# Mutating a minibinder against a bacterial BON domain protein

The surface covered by this binder consists of an exposed β-strand edge, a neighboring helix and the loop that joins them. It belongs to a bacterial BON domain-containing protein, and it presents backbone groups available for hydrogen bonding, several valines and isoleucines, and a scattering of charged side chains. All structures here were modelled, and every effect on binding was judged by a computed interface score rather than by experiment.

Target sequence: MPTTYAAAAETGQPTYLAELLLQDAQDVADRTVTVSSTEWSAHPVKVEVEREGVVLALYGKVELEEQRKVLQEALLKMPGVIDVKNFLVAEDTILNAVNASIEKLRAAGKLEGAKDITALVENYIVSLYGETPTSAMKYALEREIVGIPGVRVVINHIGLDENIPGNLGRTNNKIGK

Starting minibinder, 75 residues: SSNREKLLEFDGYEFYKEDDLLVIVHKDDDYSFSAKRDAFDDLSEFIRYLMPELDPDDLEELLEVLRELYEKFFQ

Computed backbone of the complex, before any changes:
Amino acid sequence: MPTTYAAAAETGQPTYLAELLLQDAQDVADRTVTVSSTEWSAHPVKVEVEREGVVLALYGKVELEEQRKVLQEALLKMPGVIDVKNFLVAEDTILNAVNASIEKLRAAGKLEGAKDITALVENYIVSLYGETPTSAMKYALEREIVGIPGVRVVINHIGLDENIPGNLGRTNNKIGK
Amino acid sequence: SSNREKLLEFDGYEFYKEDDLLVIVHKDDDYSFSAKRDAFDDLSEFIRYLMPELDPDDLEELLEVLRELYEKFFQ
């Protein structure tokens, strides 16, 4: 790398040098983060410059925590970069956090009577499946999960178990939406 | 605690604002959807990911509803 990035970054010099650094950093991101999803853009990671070539900020989408870490390491090696603010959250990290949250609620007795609660994460969307004895439990779980960092959407396919004894049952929704 | 503001209704779906969430439910509901205000990068992403989850009688009508929702809620 020529030394012009480092000199410009130290003085806060013109935006076209920041644009060159940004181009190089975005190219590194595009090469480092591969995707298996056809639904994502050509640039699933978006690199931004917060100080003209001194601090880089990372936003967007990444499937694996390993990819997130490798990208940060690669960008920190670029001349003119002194820090990387990594705002990426990997989908595998999200799945782990979702599963941990479900286990925590179960241990706290907040999922009494729930059956086969499972979660899938794809494209930062969490899909919930299983059965709960009440609508209140179903929606409380949804609100808990949507609050997890990195989760963008929760889709709740949890049904109500009509065979739950006691006063908590609700009529199931009609089939055939 | 939840002050659920109804935004619109379409094809058996009800669309609410609840806190900073967009909440979508079907009237007879075993299905719901919650999205953060910053869940989508642009309109195209919103449509692409939400379209498969809804089952409209008229796809072009749903596209117009989703465009209006995006402008109302995510802008």
């Amino acid at each position: 790398m020529p030394t012009t990035y480092a000199a410009a970054a130290e003085t806060g010099q013109p935006t076209y040098l920041a644009e060159l650094l940004l181009q190089d950093a975005q190219d590194v991101a595009d090469r480092t983060v591969t995707v298996s999803s056809t639904e994502w853009s050509a640039h699933p990671v978006k690199v931004e410059v917060e100080r003209e070539g001194v601090v880089l900020a990372l936003y967007g989408k990444v499937e694996l925590e390993e990819q997130r870490k490798v990208l940060q390491e690669a960008l920190l090696k670029m001349p003119g970069v002194i820090d990387v603010k990594n705002f990426l959250v990997a989908e595998d990290t999200i799945l782990n956090a979702v599963n941990a949250s479900i286990e925590k609620l179960r241990a706290a007795g907040k999922l009494e009577g729930a059956k086969d609660i499972t979660a899938l994460v794809e494209n930062y969307i969490v899909s919930l499946y299983g059965e709960t004895p009440t609508s209140a439990m179903k929606y409380a779980l949804e609100r808990e999960i949507v609050g997890i960092p990195g989760v963008r959407v929760v889709i709740n396919h949890i049904g109500l178990d009509e065979n739950i004894p006691g006063n908590l049952g609700r009529t199931n929704n009609k089939i055939g939406k | 605690s939840s002050n659920r503001e109804k935004l619109l209704e379409f094809d058996g779906y009800e669309f609410y604002k609840e806190d900073d969430l967009l909440v979508i439910v079907h009237k007879d509901d075993d299905y719901s959807f919650s999205a953060k205000r910053d869940a989508f990068d642009d309109l195209s992403e919103f449509i692409r990911y939400l379209m498969p989850e809804l089952d409209p009688d008229d796809l072009e009508e749903l596209l117009e509803v989703l465009r209006e929702l995006y402008e109302k809620f995510f802008q």

In the starting model, the binder's fourth strand ran along the target's strand edge, with binder Ser32, Ser34 and Lys36 pairing through their backbones with target Asn156, Val154 and Arg152, respectively. On one side, binder Glu18 and Leu21 met Arg143 and Val146 of the target helix. On the other, the binder's first helix reached target Ile125 and Ile155.

Each trial mutated the best binder so far, called the template, and was compared with it.

## Trial 1: Ala39 to Asp and Glu53 to Asp

The binder's loop residue Ala39 rested on target Arg152, and its helical Glu53 lay against target Ile155. With aspartate at both positions, the design was inferior by the score and was set aside. No reliable pose emerged. Aspartate is shorter than glutamate and less favorable in helices, which may have mattered at position 53, but the mutations were not tested separately.

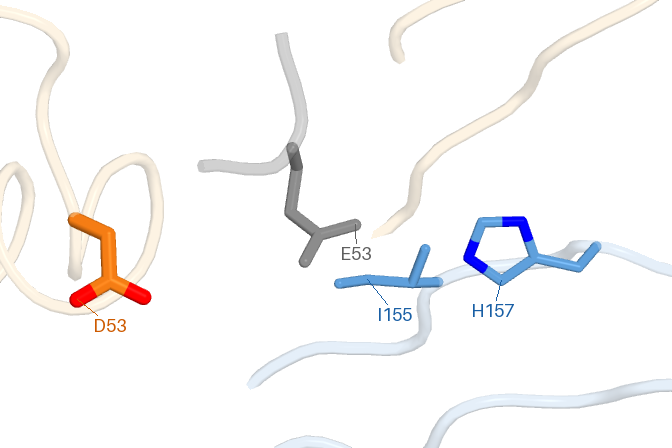
Glu53 to Asp, overlaid on the template's pose, with the old side chain in gray, the new one in orange and target Ile155 and His157 in blue. Here and below, any dashes link polar atoms that lie close in one sampled model; the text counts only contacts that most of the models share.

## Trial 2: Ala35 to Asp

Ala35, in the binder's pairing strand, only grazed target Arg152 and Val153. The aspartate variant was predicted to bind more weakly and was dropped. It could not be placed with confidence. Although a nearby arginine might seem to invite an acid, the space beside target Val153 was probably too tight and nonpolar for one.

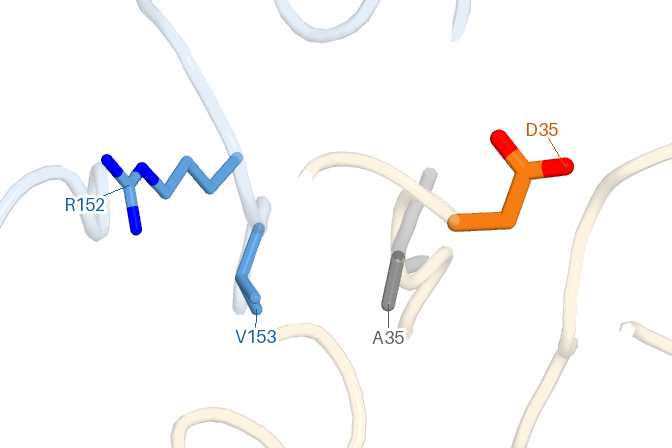
Ala35 to Asp, overlaid on the template's pose beside target Arg152 and Val153.

## Trial 3: Asp30 to Asn

At the start of the same binder strand, Asp30 made a backbone hydrogen bond with target Lys138 and leaned on target Asn173. Asparagine left the prediction about level, so the template stayed. The hydrogen bond survived without the Asn173 contact, while binder Arg4 gained a hydrogen bond to target Tyr139, and binder Phe33 a backbone one with target Glu142. The charge at position 30 appeared dispensable.

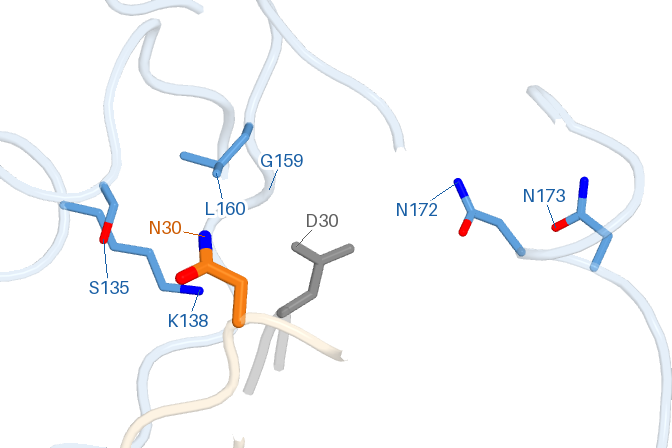
Asp30 to Asn among target Ser135, Lys138, Asn172 and Asn173.

## Trial 4: Ala35 to Glu

Glutamate replaced binder Ala35, which lightly touched target Arg152 and Val153. This variant came out far behind in the prediction and was discarded. Its pose was uncertain, but the extra reach clearly offered no rescue for an acid, consistent with a site that had little room.

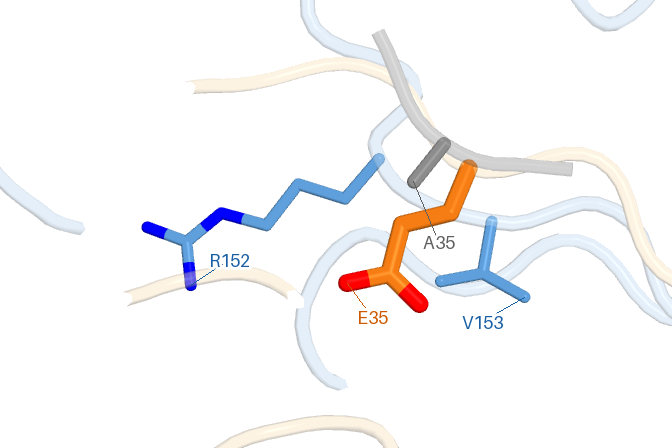
Ala35 to Glu next to target Arg152 and Val153.

## Trial 5: Asp19 to Trp and Ala39 to Glu

Both mutations fell in binder loops, where Asp19 had no consistent partner and Ala39 lay against target Arg152. The modelled interface deteriorated sharply, and the template was retained. Without a dependable pose, contacts could not explain the loss. An acid at position 39 was common to this trial and the first, though it never appeared alone.

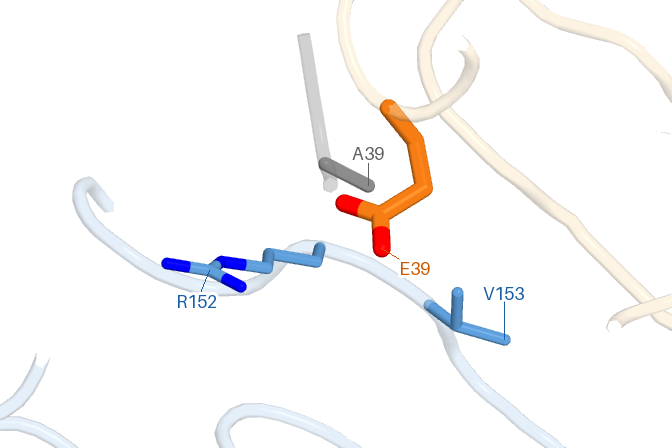
Ala39 to Glu near target Arg152 and Val153.

## Trial 6: Leu21 to Ile and Asp29 to Glu

Leu21, on the binder's third strand, packed against target Val146, while the binder's loop residue Asp29 brushed target Asn173. The pair made no clear difference to the score and was not kept. In a shifted pose, Ile21 only skimmed target Arg143 and Val146, and binder Glu45 lost its salt bridge to target Lys61. New backbone hydrogen bonds, from binder Glu29 to target Tyr139 and binder Asp38 to target Arg152, may have compensated.

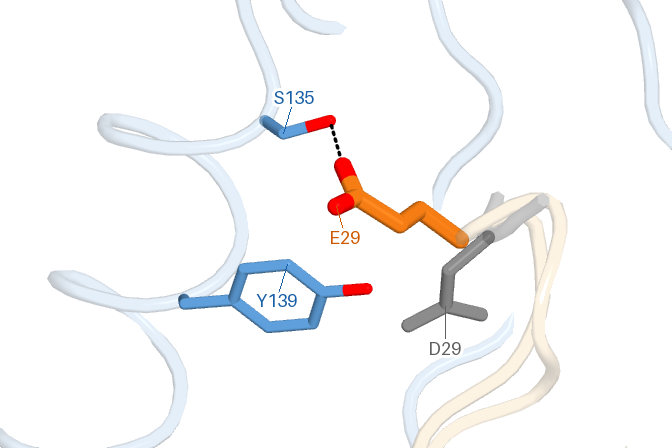
Asp29 to Glu near target Ser135 and Tyr139, with the old binder overlaid on the new pose.

## Trial 7: Glu18 to Lys and Tyr49 to Gln

Glu18, on the binder's second strand, formed a salt bridge with target Arg143. Tyr49, in its first helix, hydrogen-bonded to target Asn123 and covered target Ile125. Predicted binding was much weaker, and neither mutation was adopted. No trustworthy pose was found. Lysine could have repelled the arginine, and glutamine is a poor partner for isoleucine, so either change might have been responsible.

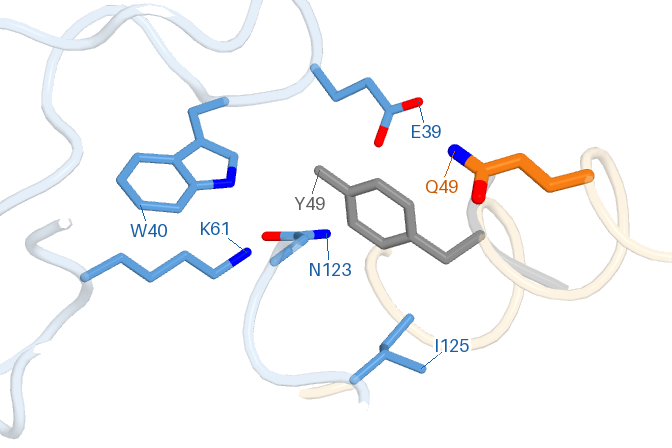
Tyr49 to Gln, overlaid on the template's pose near target Lys61, Asn123 and Ile125.

## Trial 8: Asp19 to Phe and Ala35 to Phe

Phenylalanine replaced both binder Asp19, which lacked a stable contact, and binder Ala35, at the fringe of target Arg152 and Val153. The result was inferior by the score and was rejected. Its placement was again unresolved. Crowding at position 35 would account for aspartate, glutamate and phenylalanine alike, although position 19 may have contributed here.

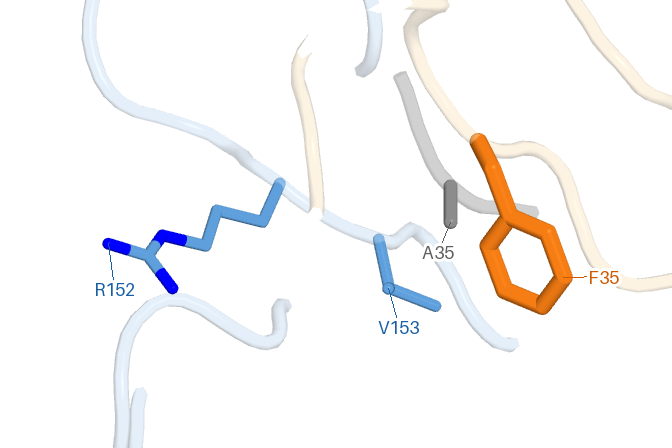
Ala35 to Phe beside target Arg152 and Val153.

## Trial 9: Tyr31 to Leu

Tyr31, in the binder's pairing strand, lay against target Ile155. With leucine there, the design was predicted to bind more tightly and became the template. Leu31 made only a glancing contact with target Lys138, so the contacts did not explain the gain. Perhaps a smaller side chain let the strands settle together more easily.

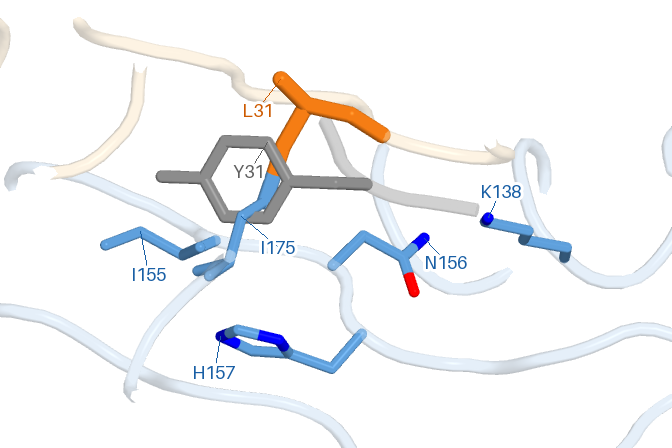
Tyr31 to Leu among target Lys138, Ile155, Asn156 and His157.

## Trial 10: Asp41 to Lys and Tyr49 to Ile

In the new template, the binder's loop residue Asp41 scarcely reached target Arg152. Binder Tyr49 packed against target Asn123 and Ile125, hydrogen-bonding to the former. The modelled interface improved, and both mutations were carried forward.

Lys41 had no lasting contact, and Ile49 kept only the packing on Ile125. Binder Glu45 gained a salt bridge to target Arg152, and binder Asp29 a backbone hydrogen bond with target Lys138. Nonpolar contact seemed sufficient at position 49, and removing Asp41 may have freed the arginine for Glu45, but the credit could not be divided.

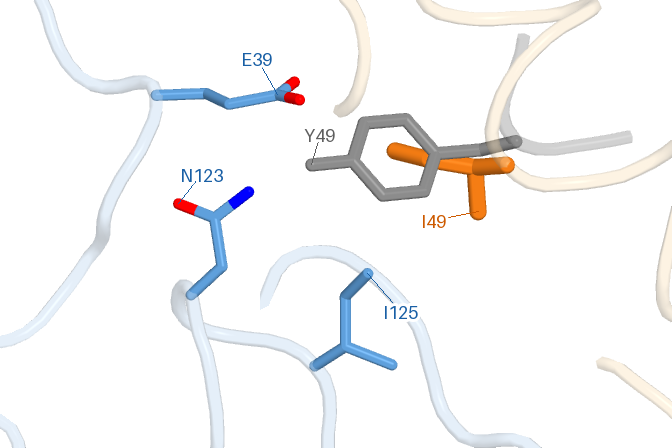
Tyr49 to Ile with target Glu39, Asn123 and Ile125.

## Trial 11: Lys27 to Phe

Lys27 sat in a binder loop with no regular target partner. Phenylalanine came out roughly even in the prediction, leaving the template unchanged. The ring settled on target Tyr139, binder Glu18 packed against target Arg143, and binder Arg48 formed a salt bridge with target Glu39. However, the newly acquired bonds of binder Asp29 and Glu45 disappeared, suggesting an even exchange.

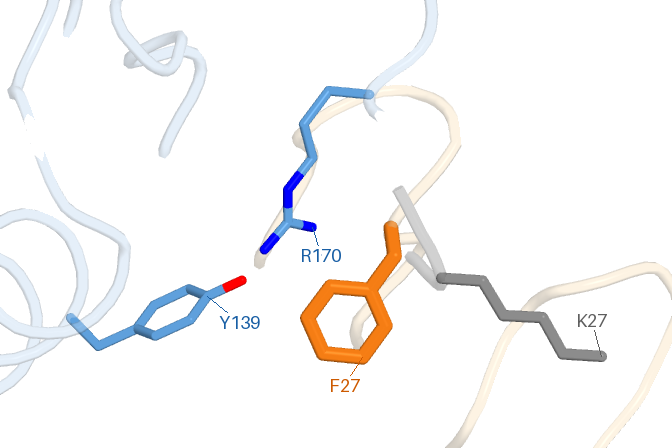
Lys27 to Phe near target Tyr139 and Arg170.

## Trial 12: Leu31 to Phe and Lys36 to Pro

Binder Leu31 by now rested on target His157. Binder Lys36 paired with the backbone of target Arg152, hydrogen-bonded to the backbones of target Val146, Ile148 and Val151, and packed against both valines. The double mutant fell behind in the prediction and was not retained.

Phe31 contacted target Ile155 and His157, while binder Phe33 lost its packing on Ile155. Pro36 kept only faint contacts. Proline has neither a backbone NH for strand pairing nor an amine to offer the target's carbonyls, making it a likely cause, though the return of an aromatic ring at position 31 may also have hurt.

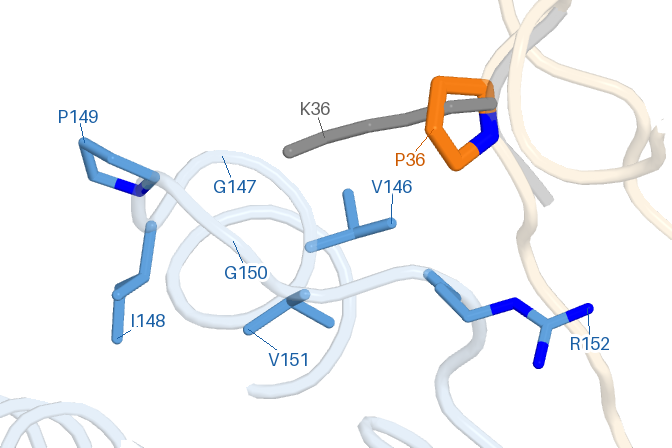
Lys36 to Pro beside the target segment from Val146 to Arg152.

## Trial 13: Phe33 to Ile

Phe33, midway along the binder's pairing strand, packed against target Ile155. Isoleucine proved superior by the score and joined the template. It preserved that contact, and binder Ala35 now packed against target Val153, although binder Asp29 lost its bond with target Lys138. β-branched residues favor strands, and the smaller side chain plausibly allowed a closer fit.

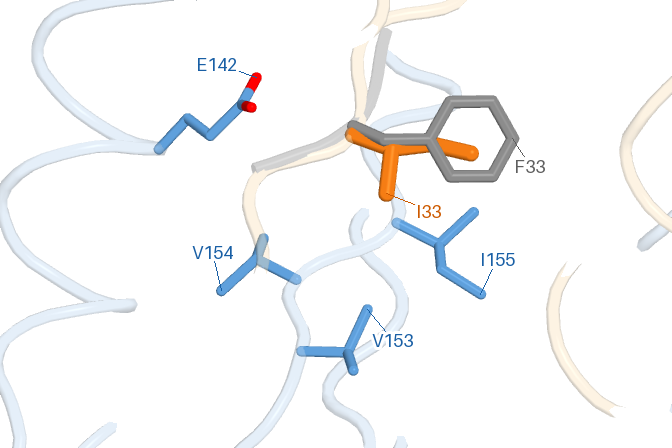
Phe33 to Ile with target Glu142, Val153, Val154 and Ile155.

## Trial 14: Asp55 to Pro

Asp55 lay in the loop after the binder's first helix and made no sustained target contact. Proline weakened predicted binding and was not kept. It did not engage the target either, yet target Arg152 lost both its backbone hydrogen bond with binder Ala39 and its salt bridge with binder Glu45. The effect was presumably indirect, perhaps through a stiffer loop repositioning the helix.

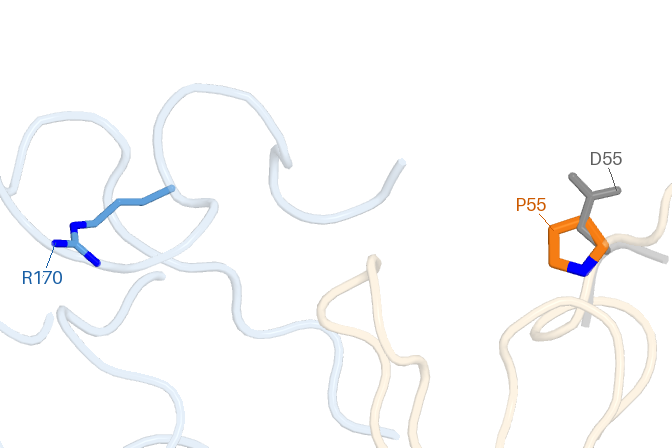
Asp55 to Pro, shown with target Arg170.

## Trial 15: Asp30 to Glu

Binder Asp30 still held its backbone hydrogen bond with target Lys138. Lengthening it to glutamate left the score essentially unchanged, and the template stood. Glu30 gave up that bond and merely brushed target Lys138, Asn156, Arg170 and Asn172, which suggested that the bond contributed little.

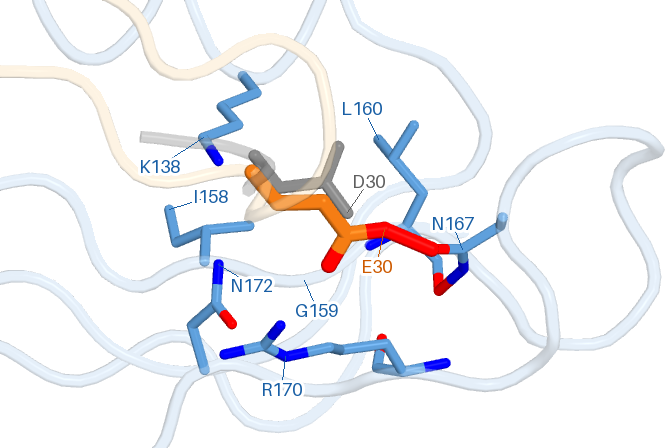
Asp30 to Glu among target Lys138, Leu160, Arg170 and Asn172.

## Trial 16: Asp19 to Glu and Leu21 to Phe

In this template, binder Asp19 formed a salt bridge with target Arg143, and binder Leu21 lay across target Arg143 and Val146. The modelled interface deteriorated, so both mutations were dropped. Phe21 touched the same partners, but Glu19 lost the salt bridge, and binder Glu53 lost a hydrogen bond to target His157. Either larger side chain could have upset the fit against the target helix.

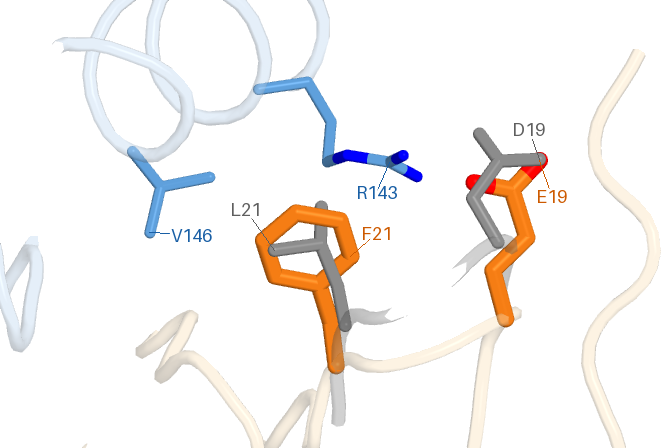
Leu21 to Phe and Asp19 to Glu with target Arg143 and Val146.

## Trial 17: Glu45 to Ala

From the binder's first helix, Glu45 made a salt bridge with target Arg152. The alanine variant was predicted to bind about as tightly and did not replace the template. Ala45 had no steady partner, and binder Ala39 lost its backbone hydrogen bond with the same arginine. Salt bridges near solvent often add little, and this result suggested that losing these bonds did not by itself explain trial 14.

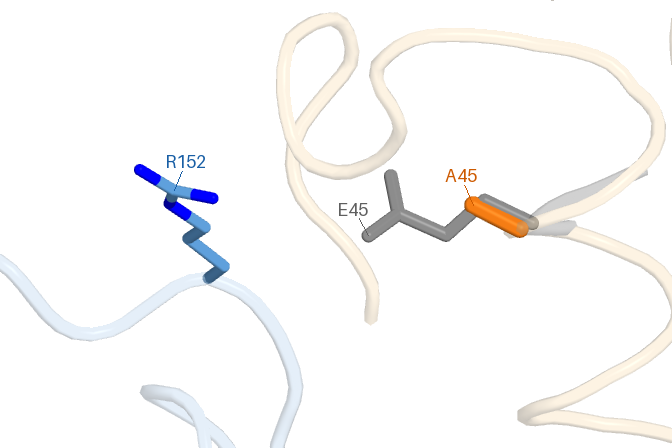
Glu45 to Ala near target Arg152.

## Trial 18: Asp30 to Thr and Pro52 to Glu

Binder Asp30 had its backbone bond with target Lys138, while Pro52, in the binder's first helix, just reached target Lys174. The prediction was about even, and the template remained. Thr30 grazed target Asn156, and Glu52 found no partner. Binder Asp29 gained hydrogen bonds with target Ser135 and Lys138, and binder Leu31 packed against target His157, but binder Ala39 and Glu45 lost their bonds to target Arg152. The rearrangement apparently had little net value.

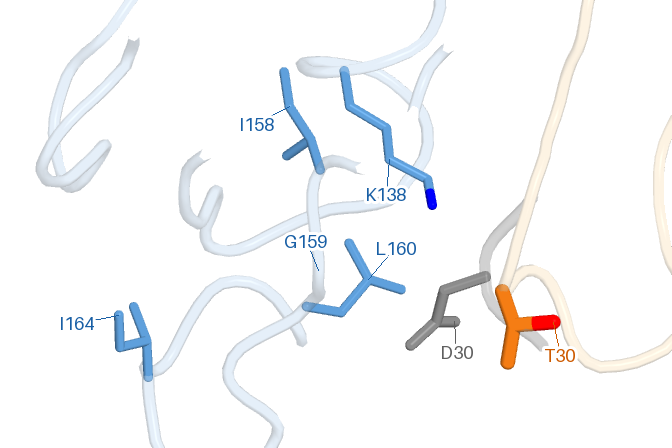
Asp30 to Thr among target Lys138, Ile158, Gly159 and Leu160.

## The resulting design

The best design came from trial 13 and combined Tyr31 to Leu, Phe33 to Ile, Asp41 to Lys and Tyr49 to Ile. It was far superior to the starting binder by the score, and its interface was predicted with confidence.

Final sequence: SSNREKLLEFDGYEFYKEDDLLVIVHKDDDLSISAKRDAFKDLSEFIRILMPELDPDDLEELLEVLRELYEKFFQ

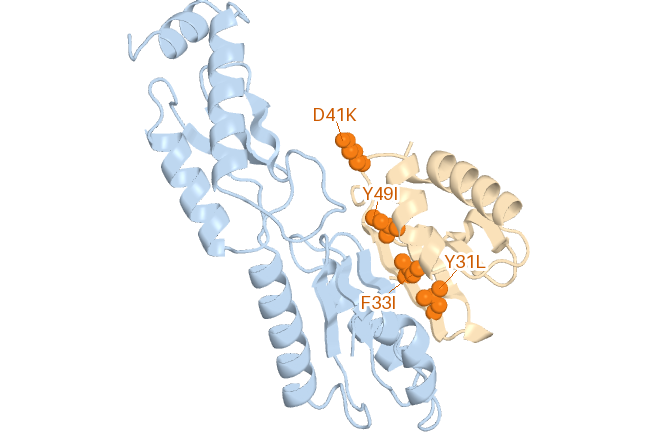
The whole final complex, with the target in pale blue, the binder in pale orange and the side chains that differ from the start as orange spheres.

## What this target wants from a binder

The predictions favored a binder strand paired with target Arg152, Val154 and Asn156. Along it, binder Ser32 and Ser34 offered small hydroxyl side chains to target Glu142, and binder Lys36 reached the backbone at the end of the target helix. The serines were never varied, so their importance is inferred from contacts alone.

For packing, the predictions preferred aliphatic side chains to the original aromatics: leucine at binder position 31, isoleucine at 33 against target Ile155, and isoleucine at 49 against target Ile125, the last introduced together with Lys41. Alanine suited binder position 35, opposite target Val153. Against the target helix, the favored design kept binder Glu18 and Asp19 beside target Arg143, and binder Leu21 over target Val146.

The predictions disfavored larger, acidic residues at binder position 35 and proline at 55. Paired mutations also cast less certain doubt on phenylalanine at 21, 31 or 35, proline at 36, acids at 39, lysine at 18, glutamine at 49, aspartate at 53 and replacements for Asp19. Binder positions 27, 30 and 45 tolerated the changes tried, trading contacts with little effect on predicted binding.